# Fitting an antibody to an acidic face of Immunity protein 50

The site on Immunity protein 50, from Paenibacillus, mixes acidic side chains with exposed aromatic and aliphatic ones. A binder has to cover the nonpolar patches without stranding carboxylates away from water or a polar partner. Here the binder is an antibody Fv. All structures and binding changes are computed, and none is confirmed by measurement.

Target sequence: MKITTFIEEFDLHDSLLENISINGEKLVLDIDLCNWRQKNYSPEEDEMKVIKVTFENVQNYHLDSTNDTVDSDSILEISCTDVDSSSTSKDIKIVFEGEGDIKIMTFRSDNVTVE

Starting antibody: VH: EVQLQESGPSLVKPSQTLSLTCSVTGDGIFIHILSWIRKFPGNKLEYMGYIGYAGNTYYHPSLKSRISITRDTSKNQHYLQLSSVTTEDTATYYCANLHRNYWGEGTLVTVSA VL: DIVLTQSPATLSVTPGDSVSLSCRASQSVGTLLHWYQQKSHESPRLLIKYANIARSGIPSRFSGSGSGTDFTLSINSVETEDFGMYFCQQRRIQPWTFGGGTKLEIK

Structure prediction before any mutation:
Amino acid sequence: MKITTFIEEFDLHDSLLENISINGEKLVLDIDLCNWRQKNYSPEEDEMKVIKVTFENVQNYHLDSTNDTVDSDSILEISCTDVDSSSTSKDIKIVFEGEGDIKIMTFRSDNVTVE
Amino acid sequence: EVQLQESGPSLVKPSQTLSLTCSVTGDGIFIHILSWIRKFPGNKLEYMGYIGYAGNTYYHPSLKSRISITRDTSKNQHYLQLSSVTTEDTATYYCANLHRNYWGEGTLVTVSA
Amino acid sequence: DIVLTQSPATLSVTPGDSVSLSCRASQSVGTLLHWYQQKSHESPRLLIKYANIARSGIPSRFSGSGSGTDFTLSINSVETEDFGMYFCQQRRIQPWTFGGGTKLEIK
Repeated sequence: MKITTFIEEFDLHDSLLENISINGEKLVLDIDLCNWRQKNYSPEEDEMKVIKVTFENVQNYHLDSTNDTVDSDSILEISCTDVDSSSTSKDIKIVFEGEGDIKIMTFRSDNVTVE
Repeated sequence: EVQLQESGPSLVKPSQTLSLTCSVTGDGIFIHILSWIRKFPGNKLEYMGYIGYAGNTYYHPSLKSRISITRDTSKNQHYLQLSSVTTEDTATYYCANLHRNYWGEGTLVTVSA
Repeated sequence: DIVLTQSPATLSVTPGDSVSLSCRASQSVGTLLHWYQQKSHESPRLLIKYANIARSGIPSRFSGSGSGTDFTLSINSVETEDFGMYFCQQRRIQPWTFGGGTKLEIK
């Protein structure tokens, strides 16, 4: 899906970032999603749901942190900005918090899958 | 950082109601989500149930007729009640948030005449 | 209920040995299986989450593997601090269940 579609469809606030892995041009995030924040949530569903989010064609990956591991870090926000008017790529920023540290992940990507 | 502490009586007589409190310090949304786990003599662990973000509860089917999990969000406290106890309910009781991996220290409850 | 069967029940080893602990589920749990260590008079300590992801701060000698119904916790070169109980837990289907545990003890 498009990056903007992903950001609109998924409310990642308070969701837990469980793993970060980079395989070539793919960035994979394992997330324990706060399902209760999602727009189609019903009380019959589990409140937390494990998802795998894969960003494709990743460029310019940077993690502003003293170490690149996570321990159920809380996602505070995800946002994106246009690269230019003709590009399908977005510059993506994910802010998360763990063990008293604010961590900022930035990268460029044009496509994301959720499974 | 979140801290959990169980409190309540260490000795309960058969047929009485076991009542435990879990006091939570800290902040964040996960302080309202809590599970109760017990460890029997012989090192067996049992997941008893939980209270979720919206206040919905889940109870282990074997306990459903005698367990109650509640909370008071104004006091940051969670409560376990287990009615009609027998000596088989003797265990160390823990409160925990299993998503953030917060555990209390545990409290031993002995059910004895 | 999903039954988790851990084997062996007791594992007696000398420090420096490498060991593997088994956890088998009565039906598939995917990768929603976690490993805990518990020493006497302590709360359970999460070691491995989601079958193979070591928690931050866990020594590298601990690793997990498996998916579906068959899972392994490996400890390369056991240290004296590693003796205690080890439990697996599934979180795919309520009620969430624990295995019966493996006691790792000094020979």

Antibody residues are marked HC (heavy chain) or LC (light chain), and unmarked residues belong to the target. Numbering is sequential along each chain. Each trial mutates the current lead, initially the starting antibody, and is compared with it.

## Trial 1: HC Gly52Arg

HC Gly52, in CDR-H2, only grazes Glu47. Seemingly, the arginine variant's predicted affinity is far lower than the current lead's. The model cannot place it reliably on the target. The nearby carboxylate might suit a positive charge, but the loop probably cannot accommodate the side chain.

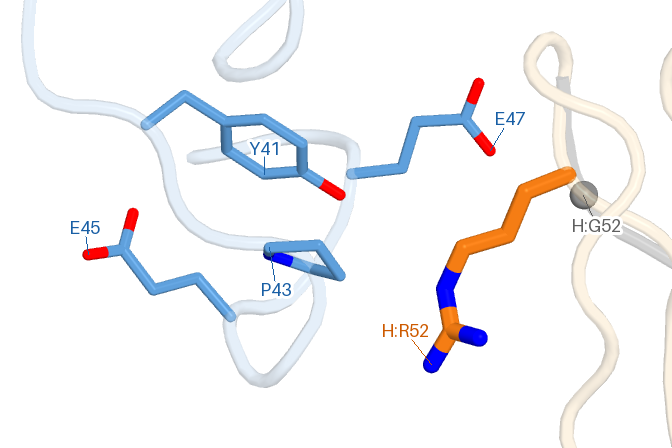
HC Gly52Arg near target Tyr41, Pro43, Glu45 and Glu47, with the old residue gray, the new one orange and the target's residues blue. The close-ups each come from a single predicted structure, whose polar contacts are dashed; some don't hold up in repeat predictions, and the text doesn't count them.

## Trial 2: HC Gly52Asp and LC Tyr50Arg

HC Gly52 lies at the edge of Glu47, while LC Tyr50, in CDR-L2, rests against Glu18 and Val50. With both mutations in place, predicted binding is much weaker. No dependable binding mode emerges. Aspartate could repel Glu47 and arginine gives up an aromatic face, but their effects cannot be separated.

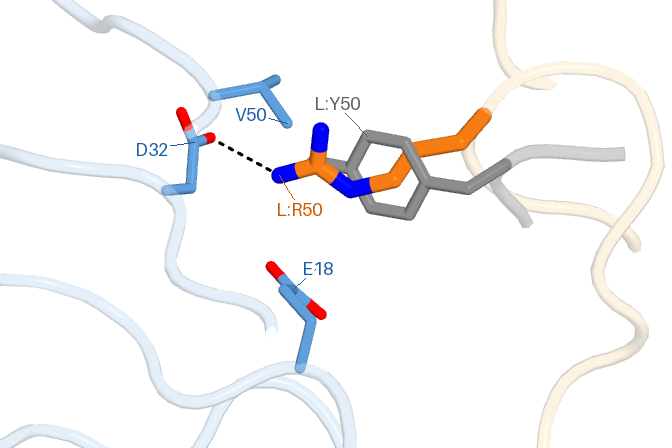
LC Tyr50Arg with target Glu18, Asp32 and Val50.

## Trial 3: HC Ala54Leu

HC Ala54, in CDR-H2, meets the target through a backbone hydrogen bond to Glu47. Given leucine here, the model would expect greatly improved binding. The bond remains, and the longer side chain now lies against Trp36, Tyr41 and Glu47. Covering nonpolar surface beyond alanine's reach is the likely benefit. This variant becomes the current lead.

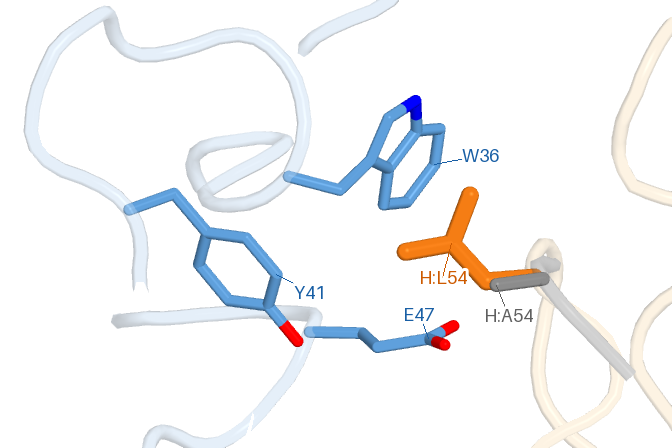
HC Ala54Leu with target Trp36, Tyr41 and Glu47.

## Trial 4: HC Phe30Val and LC Tyr50Pro

HC Phe30, in CDR-H1, sits against Leu16 and Met48, and LC Tyr50 covers Glu18 and Val50. For the double variant, computed affinity falls far below the current lead's. Its placement is too uncertain to assign contacts. Both mutations remove an aromatic ring, and proline may also distort CDR-L2, so either could be responsible.

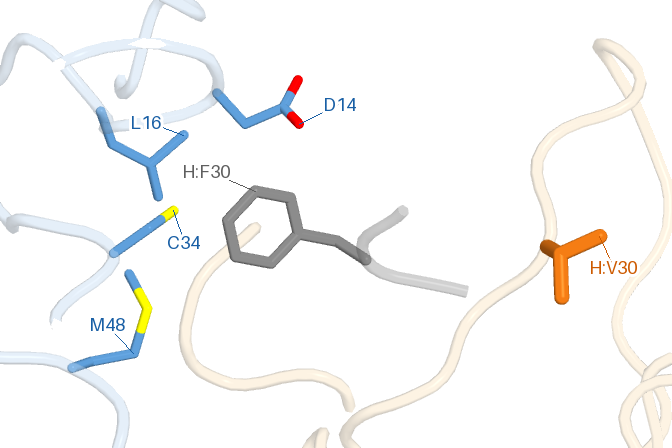
HC Phe30Val, overlaid on the earlier design's pose, with target Asp14, Leu16, Cys34 and Met48.

## Trial 5: HC Tyr53Val and LC Ile53Leu

HC Tyr53 leans on Trp36 and hydrogen-bonds to Glu47 through its backbone, while LC Ile53 touches Asn19. Together, the mutations make predicted binding stronger. Both new residues keep those contacts. Nearby, HC Asn56 gains a hydrogen bond to Tyr41 and contact with Pro43, and HC Ile33 shifts from Trp36 to Met48. CDR-H2 may be settling more snugly, though neither mutation can be credited alone. Both enter the current lead.

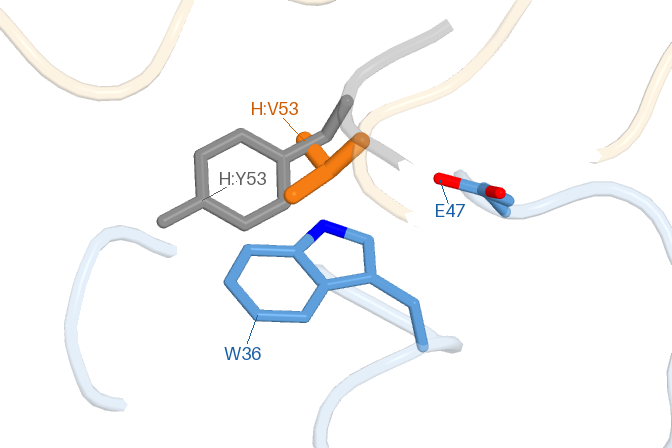
HC Tyr53Val with target Trp36 and Glu47.

## Trial 6: LC Ser56Val

LC Ser56, in CDR-L2, touches Asp71, bonds to it through the backbone, and hydrogen-bonds to Glu99. The valine variant's predicted affinity appears about the same as the current lead's. Valine keeps the Asp71 interactions and trades the Glu99 bond for contact with Thr69, plausibly an even exchange. Serine stays.

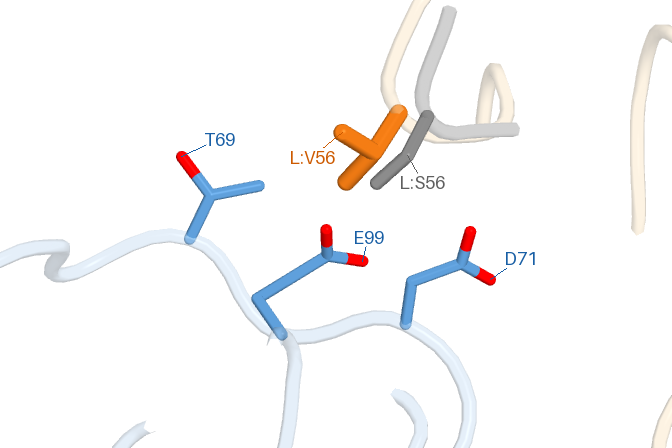
LC Ser56Val with target Thr69, Asp71 and Glu99.

## Trial 7: HC Gly52Ser

HC Gly52 makes only glancing contact with Glu47. With serine in place, modelled binding is much weaker. Serine forms a hydrogen bond to Glu47, but HC Asn56 lets go of Tyr41 and Pro43, and HC Ile33 leaves Met48. Other contact changes need not explain the drop. Since even a small side chain is costly, the loop probably needs glycine's compactness or backbone freedom.

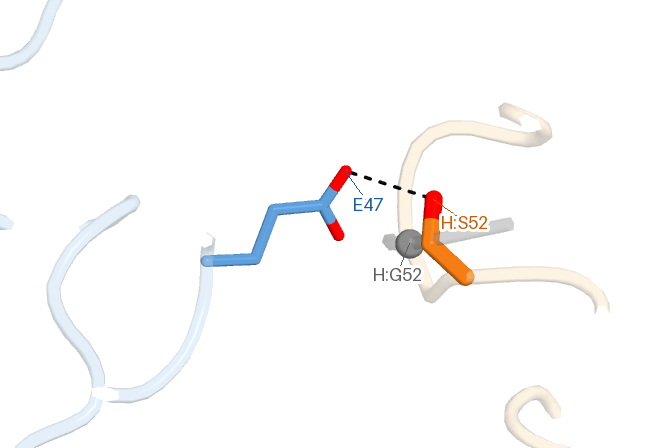
HC Gly52Ser with target Glu47.

## Trial 8: HC Arg100Ser

HC Arg100, in CDR-H3, lies along Leu16 and hydrogen-bonds to the Ser72 backbone. Given serine, the model would expect sharply diminished binding. It finds no convincing arrangement for the complex. Serine is probably too short for either interaction, and it removes a positive charge facing an acidic target.

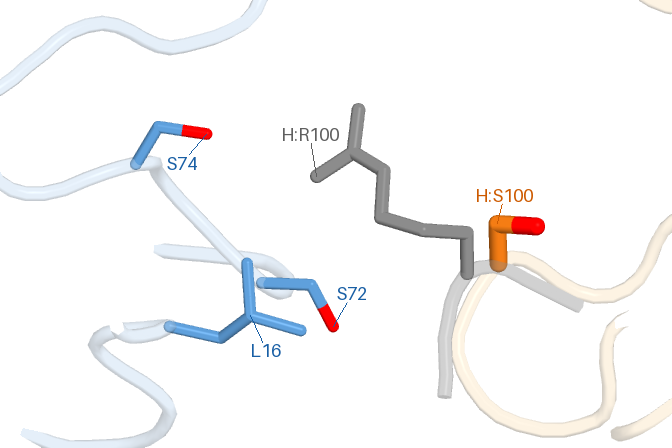
HC Arg100Ser, overlaid on the earlier design's pose, with target Leu16, Ser72 and Ser74.

## Trial 9: HC Gly52Leu and LC Tyr50His

HC Gly52 skirts Glu47, and LC Tyr50 presses on Glu18 and Val50. For this pair, computed affinity is greatly decreased. Leucine now rests on Glu47, while histidine scarcely reaches either of tyrosine's partners. The smaller ring may contribute, but replacing HC Gly52 could account for the loss by itself.

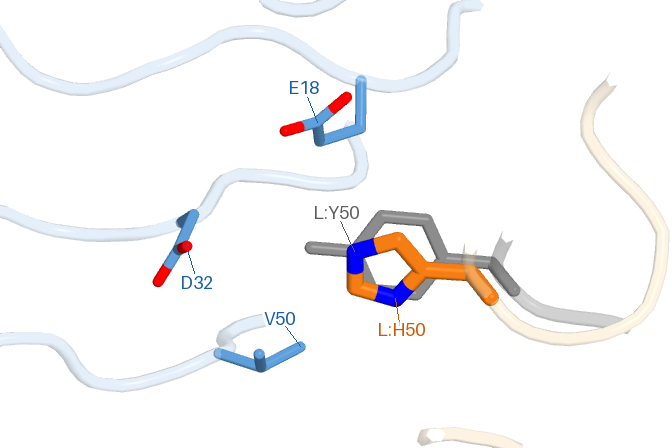
LC Tyr50His with target Glu18, Asp32 and Val50.

## Trial 10: HC Tyr50Asn

HC Tyr50, in CDR-H2, hydrogen-bonds to Asp46 and the Glu47 backbone. Asparagine makes essentially no difference to predicted binding, although it has no lasting contact with the target. Tyrosine's bonds may be worth little more than the bonds to water they replace. The current lead is unchanged.

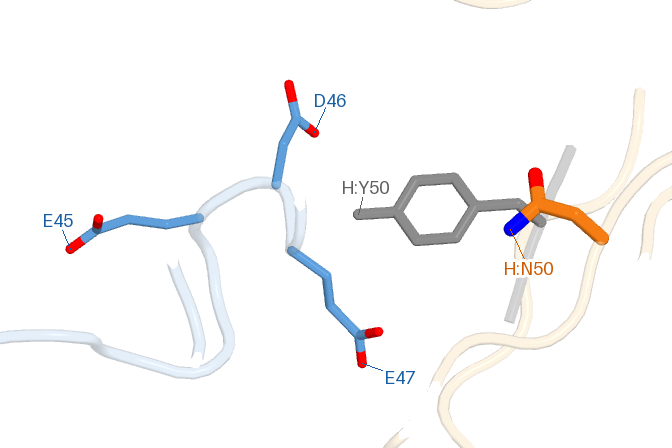
HC Tyr50Asn with target Glu45, Asp46 and Glu47.

## Trial 11: HC Leu54Pro

HC Leu54 contacts Trp36, Tyr41 and Glu47, with a backbone bond to the last. Seemingly, the proline variant's predicted affinity matches the current lead's. Proline keeps only the Trp36 contact, while HC Ile33 and HC Tyr50 move against Glu47. Leucine and proline both reach Trp36 where alanine does not, suggesting that covering this ring matters. Leucine is retained.

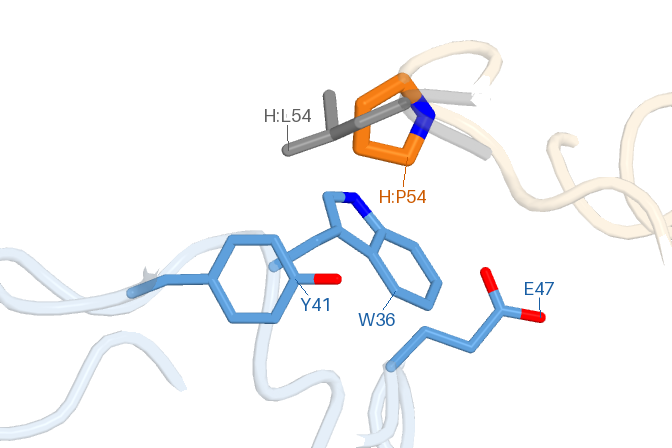
HC Leu54Pro with target Trp36, Tyr41 and Glu47.

## Trial 12: HC Asn56Ile

HC Asn56, in CDR-H2, hydrogen-bonds to Tyr41 and Glu47 and touches Pro43. With isoleucine in place, predicted binding is about the same. Only the Pro43 contact survives at this position. HC Phe30 and HC Ile33 take over contact with Trp36 from HC Leu54, and LC Tyr50 bonds to Asp32. These shifts may offset the lost bonds. The mutation is not carried forward.

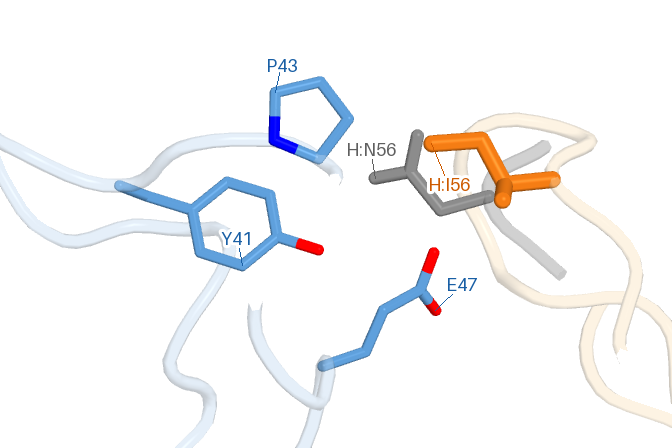
HC Asn56Ile with target Tyr41, Pro43 and Glu47.

## Trial 13: HC Phe30Gly

HC Phe30 covers Leu16 and Met48. Given glycine, the model would expect severely diminished binding. Glycine makes no persistent contact, and neighboring HC Ile29 loses Asp14 and Trp36. The ring likely both buries a hydrophobic patch and holds CDR-H1 in place, which also fits the result for the pair containing valine here.

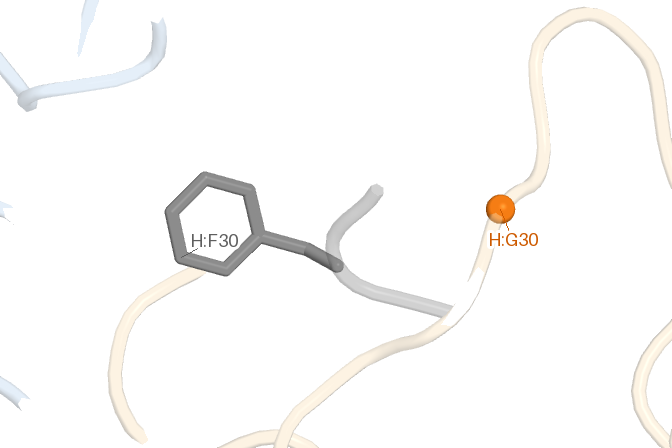
HC Phe30Gly, with the old binder overlaid on the new pose and no target residue close enough to draw.

## Trial 14: LC Lys49Arg

LC Lys49, a framework residue, forms salt bridges with Glu18 and Asp71, rests on Asp71, and hydrogen-bonds to Ser72. For the arginine variant, computed affinity is increased. The salt bridges persist, and the Ser72 bond gives way to bonds with the backbones of Glu18 and Val70. LC Arg55 also settles against Asp71. The broad guanidinium group probably serves carboxylates and backbone carbonyls together better than lysine's amine can. This variant becomes the current lead.

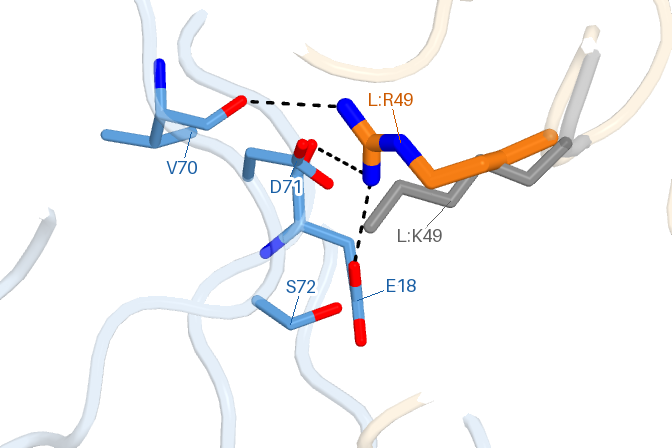
LC Lys49Arg with target Glu18, Val70, Asp71 and Ser72.

## Trial 15: HC Ile31Asn

HC Ile31, in CDR-H1, has no sustained contact with the target. Asparagine makes predicted binding weaker. It stays off the target too, so the contacts do not explain the loss, though a change in loop shape is possible. Isoleucine stays.

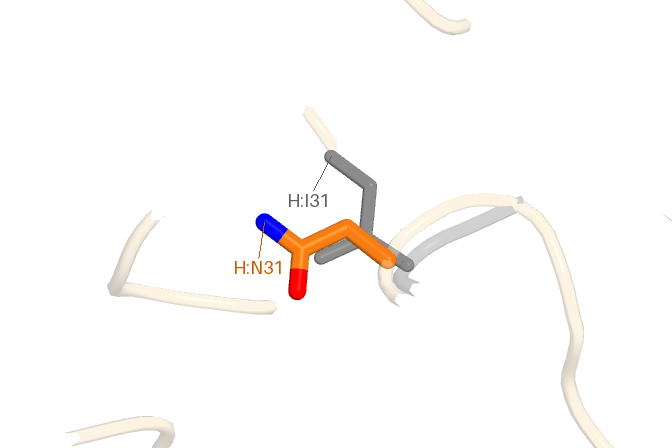
HC Ile31Asn, with no target residue close enough to draw.

## The final design

The best design is the lead from trial 14, carrying HC Tyr53Val, HC Ala54Leu, LC Lys49Arg and LC Ile53Leu. Its interface is modelled with confidence, and its predicted binding is far stronger than the starting antibody's.

Final antibody: VH: EVQLQESGPSLVKPSQTLSLTCSVTGDGIFIHILSWIRKFPGNKLEYMGYIGVLGNTYYHPSLKSRISITRDTSKNQHYLQLSSVTTEDTATYYCANLHRNYWGEGTLVTVSA VL: DIVLTQSPATLSVTPGDSVSLSCRASQSVGTLLHWYQQKSHESPRLLIRYANLARSGIPSRFSGSGSGTDFTLSINSVETEDFGMYFCQQRRIQPWTFGGGTKLEIK

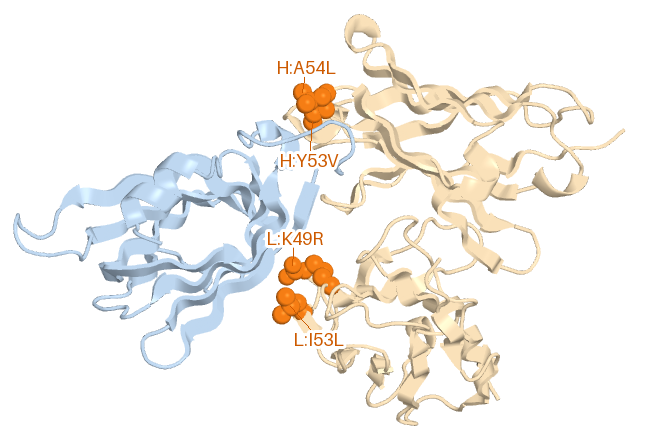
The final complex, with the target pale blue, the antibody pale orange and side chains that differ from the start as orange spheres.

## What this target wants from a binder

The predictions favor nonpolar cover for the hydrophobic patches: phenylalanine at HC 30 over Leu16 and Met48, and leucine at HC 54 against Trp36, with proline an acceptable substitute. They favor arginine at LC 49, between Glu18 and Asp71, and at HC 100, where it spans Leu16 and the Ser72 backbone.

Valine at HC 53 and leucine at LC 53 are supported only as a pair. Tyrosine at LC 50 is the cautious choice, though its replacements always come with another mutation. HC 50, HC 56 and LC 56 tolerate losing side-chain hydrogen bonds.

The predictions argue against any side chain at HC 52, even one that adds a hydrogen bond, and against truncating HC Phe30 or HC Arg100. They also favor keeping HC Ile31, although it lies outside the direct interface.